Mutations in an antibody Fv against a cupin domain-containing protein from Corynebacterium ammoniagenes

Target (residues written without a prefix): MVEFASAPRVDLGGAGIVERLITPPTQRDIQIIHMTVDGHGHGEEEPYTMNCTTESVHVITGSFVVRTSAEEFTLAAGDTLTFPGAEPHTWRNPTGEKAEVLWVLTGVS

Starting Fv (heavy chain H: and light chain L:, each numbered sequentially): VH: QVQLVESGGGLVKPGGSLRLSCVSSGFTDIVFYSSWVRQAPGGGLEWVANIKVFRNKEYYVDSVKGRFTSSRDNTKNSLFLQLNSLRAEDTGIYYCTREGYIDENWGQGTLVTVSS VL: DVVLTQSPLSLPVILGQPASISCRSSQSLLDSEGDTLLNWFQQRPGQSPRRLIYKVSNRDSGVPERFSGSGSGTDFTLEISRVEAEDVGIYYCMQSLQLPYTFGQGTKVEIK

Predicted structure:
Amino acid sequence: MVEFASAPRVDLGGAGIVERLITPPTQRDIQIIHMTVDGHGHGEEEPYTMNCTTESVHVITGSFVVRTSAEEFTLAAGDTLTFPGAEPHTWRNPTGEKAEVLWVLTGVS
Amino acid sequence: QVQLVESGGGLVKPGGSLRLSCVSSGFTDIVFYSSWVRQAPGGGLEWVANIKVFRNKEYYVDSVKGRFTSSRDNTKNSLFLQLNSLRAEDTGIYYCTREGYIDENWGQGTLVTVSS
Amino acid sequence: DVVLTQSPLSLPVILGQPASISCRSSQSLLDSEGDTLLNWFQQRPGQSPRRLIYKVSNRDSGVPERFSGSGSGTDFTLEISRVEAEDVGIYYCMQSLQLPYTFGQGTKVEIK
């Protein structure tokens, strides 16, 4: 069990964000990262991939944009986007309001 | 217990190449970051490469950009550092490091000597 | 790059007496969460570096209580309350706020 208040911060890159690992770090099958994004916060400009089989992003509050190699997805609260870990992507908060998202990673290597 | 073992160091002439390996075992958590740190003769420590394992993202200190390249083989728990276009100032002991949530570990180091 | 300046660079010590090492940063090491990302490492003769202290004052597991860290802003101190023979080696401060991570020059601790 991981308490959110003591969940470790991780630095996976980006600006205007806070990322915390909210799953046990010994669990390789699945990891969940909680991310808050300040208004106009963003990932790195160059698209990147993740060392996992599949990743999903779920929006808890606010708005969130994910850009893959082929297209751009605008997500509202409650929306989920799922794509392969090998899919180059980046992201941003397109609004001036804070957003809150979960990243779910399966098959973390 | 977590272990990191470096290998692949040796004596090489300026302009030459080496490939360093770091094999890890005994870890119980996911790896967030791995790094290569070198120690010059006389003791100075320099963080040469930082690898954000989750993101397939690598950062290099300016003095080695374009010459050093890191890679991984997760099936063998191995991290590699390809050293190209070596210079005398690259001489030192090269350590690999691993940082997870629970553990931070350093290997024993492998000596790289660049001399004509 | 963040520059860390240690003082002194050579520190002869007497067994059982206190010792102190200073580290000054060229900029604040405070992150957006309110943590100050200054660390202390020890390297005993013939061994790899080992982290002693993280986030200014937190001892790593297995680090003796005689080691303590303090400081704020840009000025930091590592103290050894009673030096023991096993404390001989080189001590480094290190910042993990921004890439590239950087070390101080090192302080060589020797028994008089």

All structures and effects on binding here came from a prediction model, so they are plausible estimates and not measurements.

Mutant 1. H:F54L, H:R55A and H:Y101E together raised predicted affinity sharply. In CDR-H2, H:L54 kept the phenylalanine's contacts with L12 and M50 and its backbone hydrogen bond with N51, trading I33 and V108 for L105. H:A55 gave up the arginine's salt bridge to E44 and backbone bonds to L12 and G13, but stayed against L12 and Y48. H:K57 now reached Y48 and the L12 backbone, perhaps using the vacated room. In CDR-H3, H:E101 met P8 and P25 as the tyrosine had. The three mutations shared the credit and became the running best.

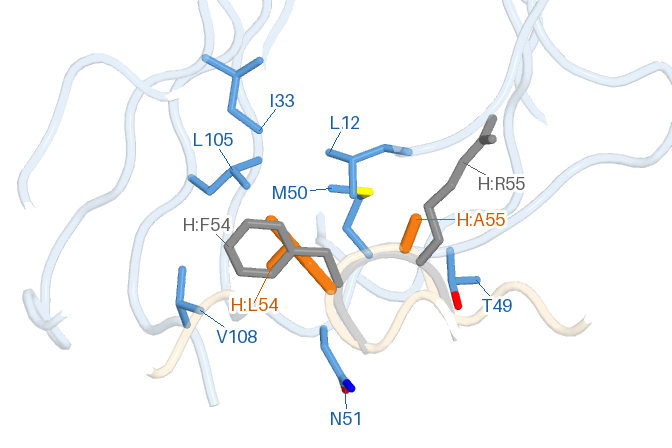
H:F54L and H:R55A near L12, M50, N51 and L105, with old side chains in gray, new ones in orange and target residues in blue. Each close-up shows one of several predicted models, with close polar atoms joined by dashes; the text goes by what most predictions agree on, which may be fewer bonds.

Mutant 2. With H:K52N, predicted affinity fell. The CDR-H2 lysine had lain along D11 and L12 and formed a salt bridge with D11. The shorter, neutral asparagine offered only a hydrogen bond to the D11 backbone, probably a poor substitute for the charge pair. The lysine stayed.

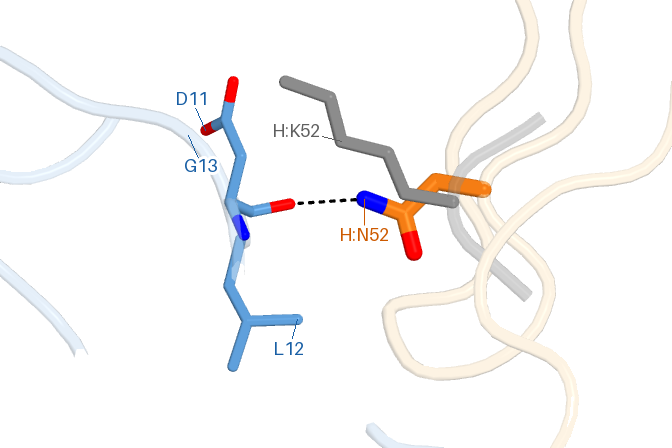
H:K52N beside D11, L12 and G13.

Mutant 3. H:T28S with H:F32L, both in CDR-H1, came out ahead in the prediction. Like the threonine, H:S28 only grazed the target around P25 and T26. H:F32 had no lasting contact in the running best, whereas H:L32 found a hydrophobic partner in V10. Framework residue H:N74 also gained hydrogen bonds to N51 and S109, while H:V53 and H:N56 lost theirs to N51. Both mutations were carried forward, their separate contributions unknown.

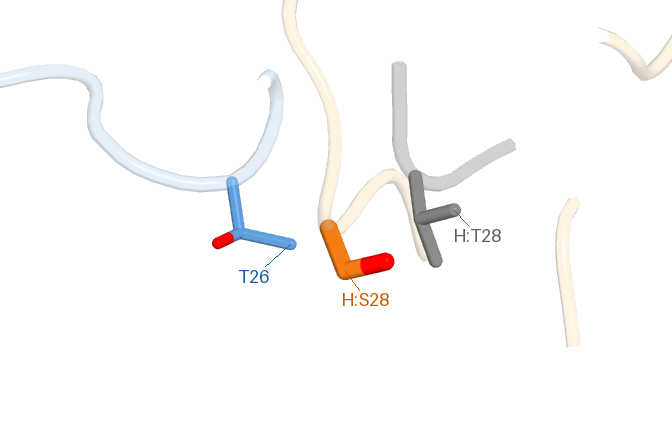
H:T28S beside T26.

Mutant 4. H:F27S and H:L54I made the Fv much less likely to bind, by the model. H:S27 lost the phenylalanine's faint contact with R28. H:I54 kept L12 but left L105 for V10, L21 and I33, and the backbone bond with N51 disappeared as the Fv took a different pose. Isoleucine's branch near the backbone may have fitted badly, or removing H:F27 may have unsettled CDR-H1. Neither was kept.

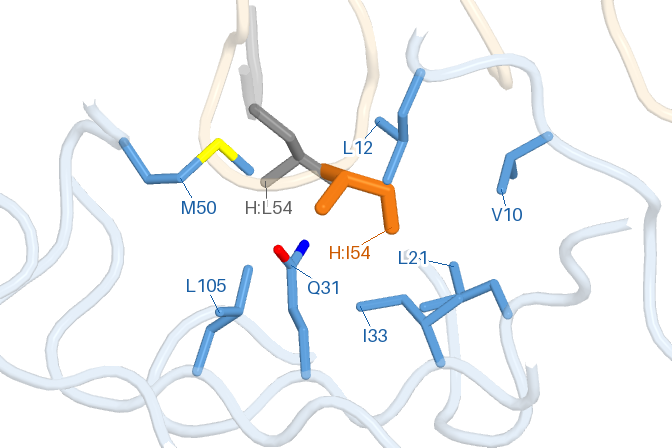
H:L54I among V10, L12, L21, I33 and L105.

Mutant 5. H:S34E left predicted affinity about the same. Neither side chain at this CDR-H1 position engaged the target, so the added charge had no partner there. The running best was unchanged.

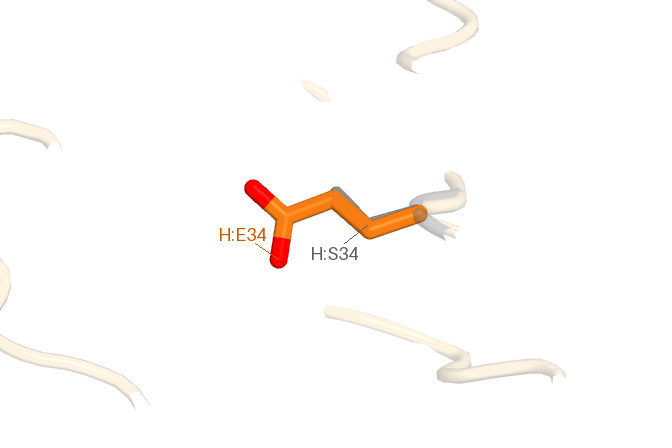
H:S34E, with no target residue close enough to draw.

Mutant 6. H:L32F and H:E101Y, both returns to starting residues, came out level in the prediction. H:F32 reached L21 as well as V10, and H:Y101 met the same two prolines as the glutamate. Unless the effects cancelled, both positions tolerated either residue, which suggested that the gain in mutant 1 arose in CDR-H2. The pair was not adopted.

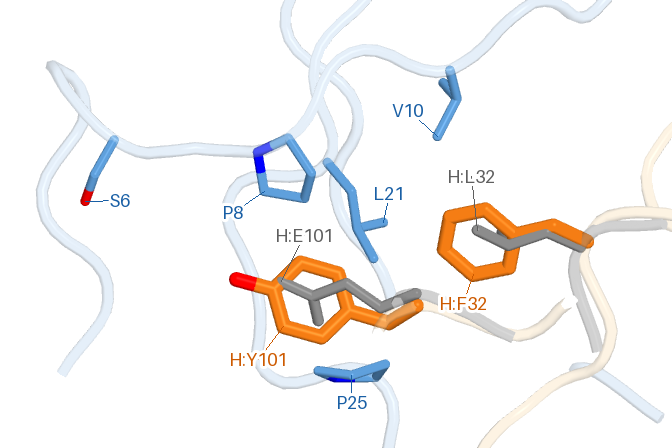
H:E101Y and H:L32F near P8, V10, L21 and P25.

Mutant 7. L:L37Y increased predicted affinity. The CDR-L1 leucine had been out of contact, and the tyrosine only brushed R9. Nearby, however, L:D35 gained a salt bridge to R9 and L:E33 settled against V18. The larger ring may have acted indirectly, positioning this acidic loop around the arginine. It joined the running best.

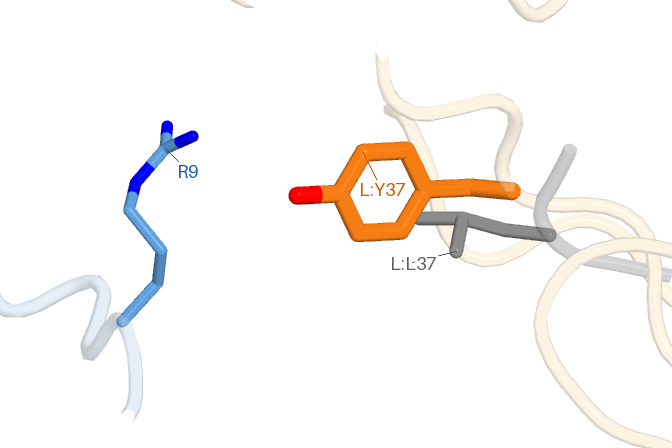
L:L37Y beside R9.

Mutant 8. With H:S28T and H:A55S, the modelled interface deteriorated badly. H:T28 skimmed T26 and R28 just as the serine had. H:S55 kept L12 and Y48 and added a hydrogen bond to the L12 backbone, but its neighbour H:N56 lost its close fit against T49 and N51. A hydroxyl in this largely nonpolar spot may have cost more than the new bond returned. Both were dropped.

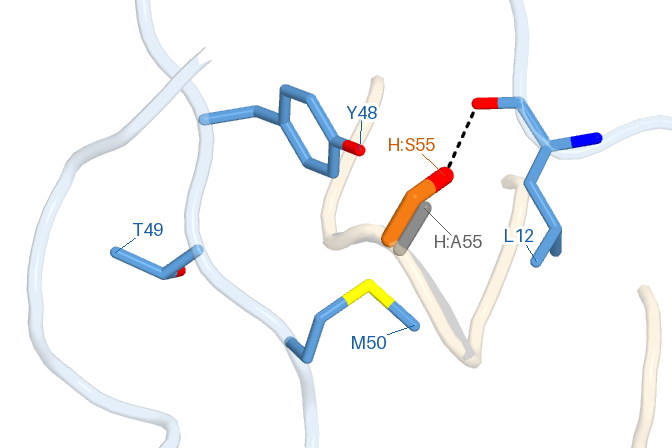
H:A55S among L12, Y48, T49 and M50.

Mutant 9. H:S34E, now on the running best containing L:Y37, again made no appreciable difference to predicted affinity. The position still lay away from the target, and the serine remained.

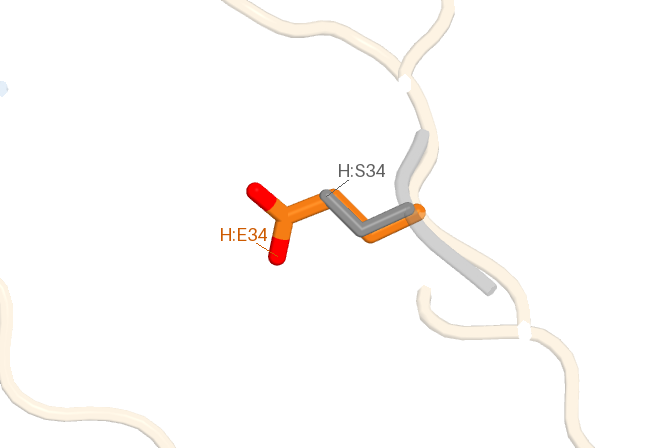
H:S34E, with no target residue within drawing range.

Mutant 10. H:S28T with L:S96T came out even in the prediction. H:T28 added a glancing contact with P25 to those with T26 and R28, and the CDR-L3 position touched nothing on the target either way. Neither was kept. Threonine seemed harmless at H:28, which cast suspicion on H:A55S in mutant 8 and left the gain in mutant 3 without a clear single cause.

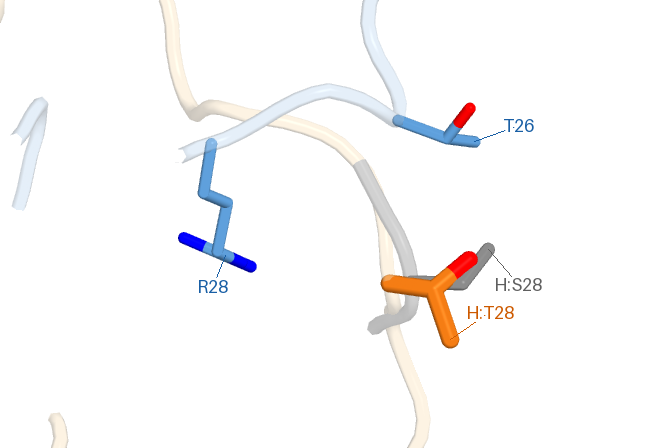
H:S28T beside T26 and R28.

Mutant 11. Predicted affinity decreased with H:A55W and L:D31W. H:W55 kept L12 but left Y48 for V10 and M50, while H:L54 lost L12, suggesting that the indole crowded the loop. In CDR-L1, L:W31 lay against R9, V18 and R20 at the price of the aspartate's salt bridge with R9. Either mutation could have been responsible, and both were discarded.

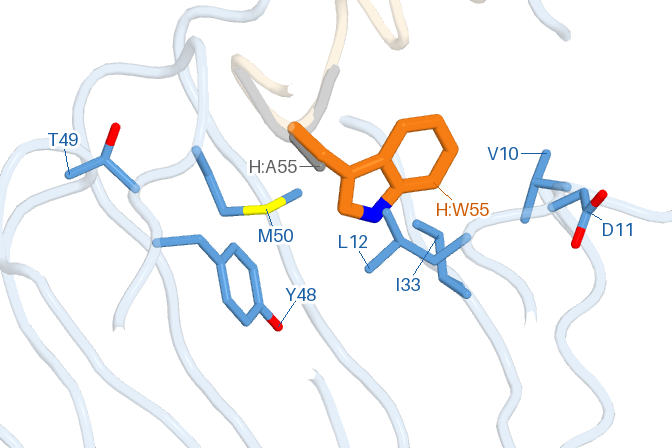
H:A55W near V10, L12, Y48 and M50.

Mutant 12. H:V31G, H:E58I and L:L30V left the Fv about as likely to bind, by the model. All three sat in CDRs, but none held a contact with the target before or after. H:L32 picked up L21 without evident benefit, and the running best stood.

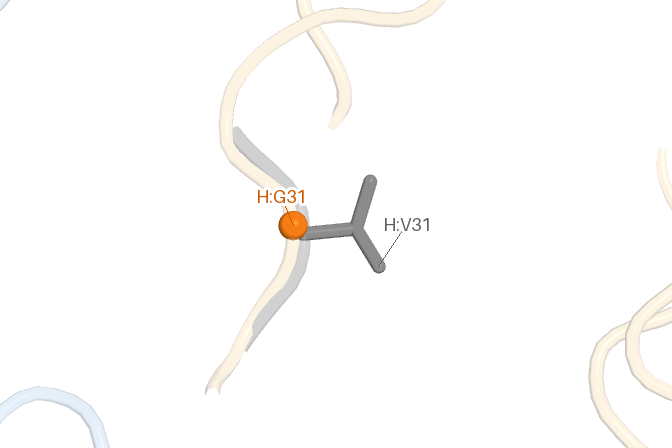
H:V31G, with no target residue near enough to show.

Mutant 13. The modelled interface held steady under H:S28T, H:E58I and L:L30V. H:T28 again only grazed P25, T26 and R28, and the other two stayed clear of the target. None was carried forward.

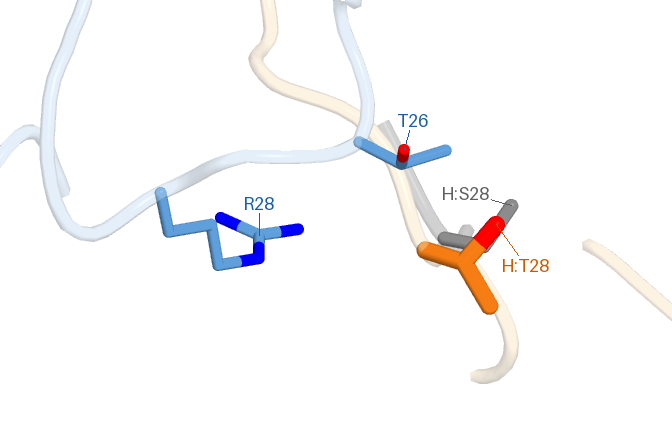
H:S28T next to T26 and R28.

Mutant 14. H:S28T, H:A55S and H:E101Y came out far behind in the prediction. H:T28 kept the same faint contacts, and H:Y101 added V10 and L21 to the two prolines. H:S55 again bonded to the L12 backbone, and H:N56 again loosened against T49 and N51. Since the other two mutations had appeared in neutral mutants, H:A55S was the likeliest cause. The set was dropped.

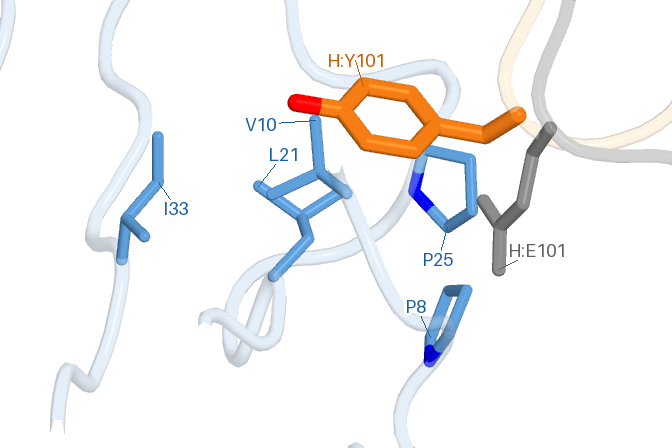
H:E101Y among P8, V10, L21 and P25.

Mutant 15. H:N56H with H:K57Y lowered predicted affinity steeply. H:H56 kept most of the asparagine's contacts with T49 and N51 but lost the bond to the T49 backbone. H:Y57 merely rested on E44, giving up the lysine's salt bridge there, its bond to the L12 backbone and its contact with Y48. Losing the long, positive side chain plausibly mattered more, though the two were not tested apart. Neither was retained.

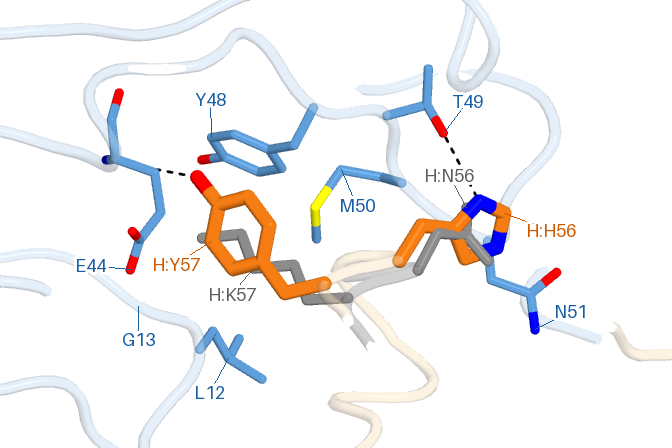
H:N56H and H:K57Y near L12, E44, Y48, T49 and N51.

Mutant 16. H:Y33S caused a large fall in predicted affinity. The CDR-H1 tyrosine had hydrogen-bonded to the D11 backbone, and serine, presumably too short, did not reach the target. H:K52 also lost L12, and H:N56 rearranged its bonds around T49 and N51, so the ring may have braced CDR-H2 as well. The tyrosine stayed.

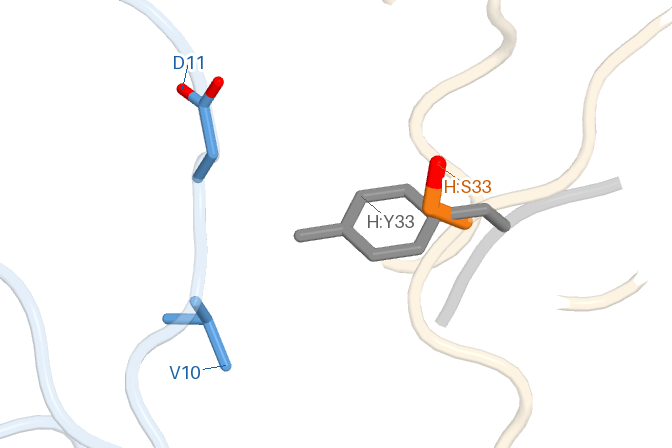
H:Y33S near V10 and D11.

Mutant 17. H:S28T, H:V31G and L:S96T together barely moved predicted affinity. H:T28 remained at the fringe by T26 and R28, and the other two made no contact. H:L32 exchanged V10 for another aliphatic partner, L21. Nothing was adopted.

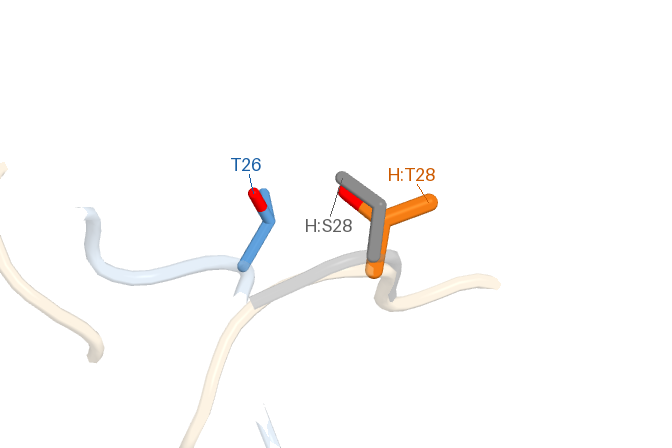
H:S28T next to T26.

Mutant 18. L:S96T alone finished level in the prediction. Neither serine nor threonine engaged the target from this CDR-L3 position, and the serine was kept.

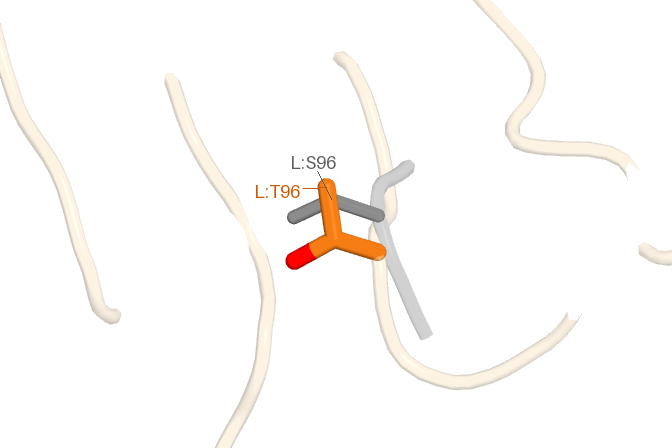
L:S96T, with no target residue close enough to appear.

The best design overall was mutant 7, carrying H:T28S, H:F32L, H:F54L, H:R55A, H:Y101E and L:L37Y. Its interface was modelled with confidence, and its predicted affinity was far above that of the starting Fv.

Final sequence: VH: QVQLVESGGGLVKPGGSLRLSCVSSGFSDIVLYSSWVRQAPGGGLEWVANIKVLANKEYYVDSVKGRFTSSRDNTKNSLFLQLNSLRAEDTGIYYCTREGEIDENWGQGTLVTVSS VL: DVVLTQSPLSLPVILGQPASISCRSSQSLLDSEGDTYLNWFQQRPGQSPRRLIYKVSNRDSGVPERFSGSGSGTDFTLEISRVEAEDVGIYYCMQSLQLPYTFGQGTKVEIK

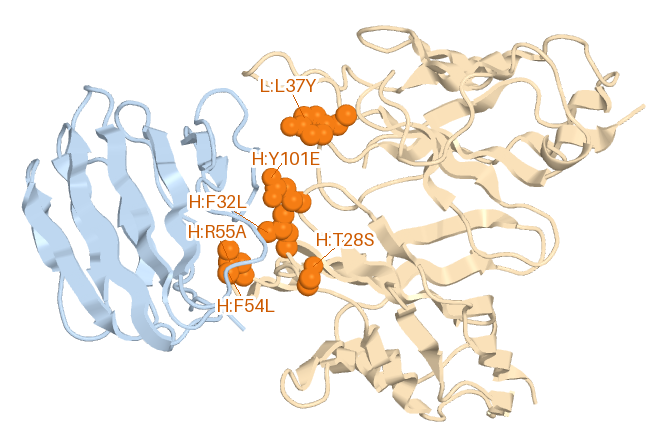
The whole final complex, with the target in pale blue, the Fv in pale orange and side chains that differ from the start as orange spheres.

The predictions favored an interface centred on CDR-H2, with leucine at H:54 against L12, L105 and V108 and a small, nonpolar alanine at H:55 against L12 and Y48. Around these, they favored lysines at H:52 and H:57 to pair with D11 and E44, asparagine at H:56 to bond with T49, and a tyrosine at H:33 long enough to reach the D11 backbone. On the light chain, they favored acidic L:D31 and L:D35 facing R9, with tyrosine at L:37. H:D29, H:I30, H:Y59 and H:N74 also made contacts but were never varied. H:32 accepted leucine or phenylalanine and H:101 glutamate or tyrosine, while the substitutions tried at H:28, H:31, H:34, H:58, L:30 and L:96 offered no consistent gain.

The clearest things to avoid, by the model, were shortening H:Y33 and removing the charge at H:52. Evidence from combined mutations also argued against a polar or bulky residue at H:55, isoleucine at H:54, and aromatic replacements for H:K57 or L:D31.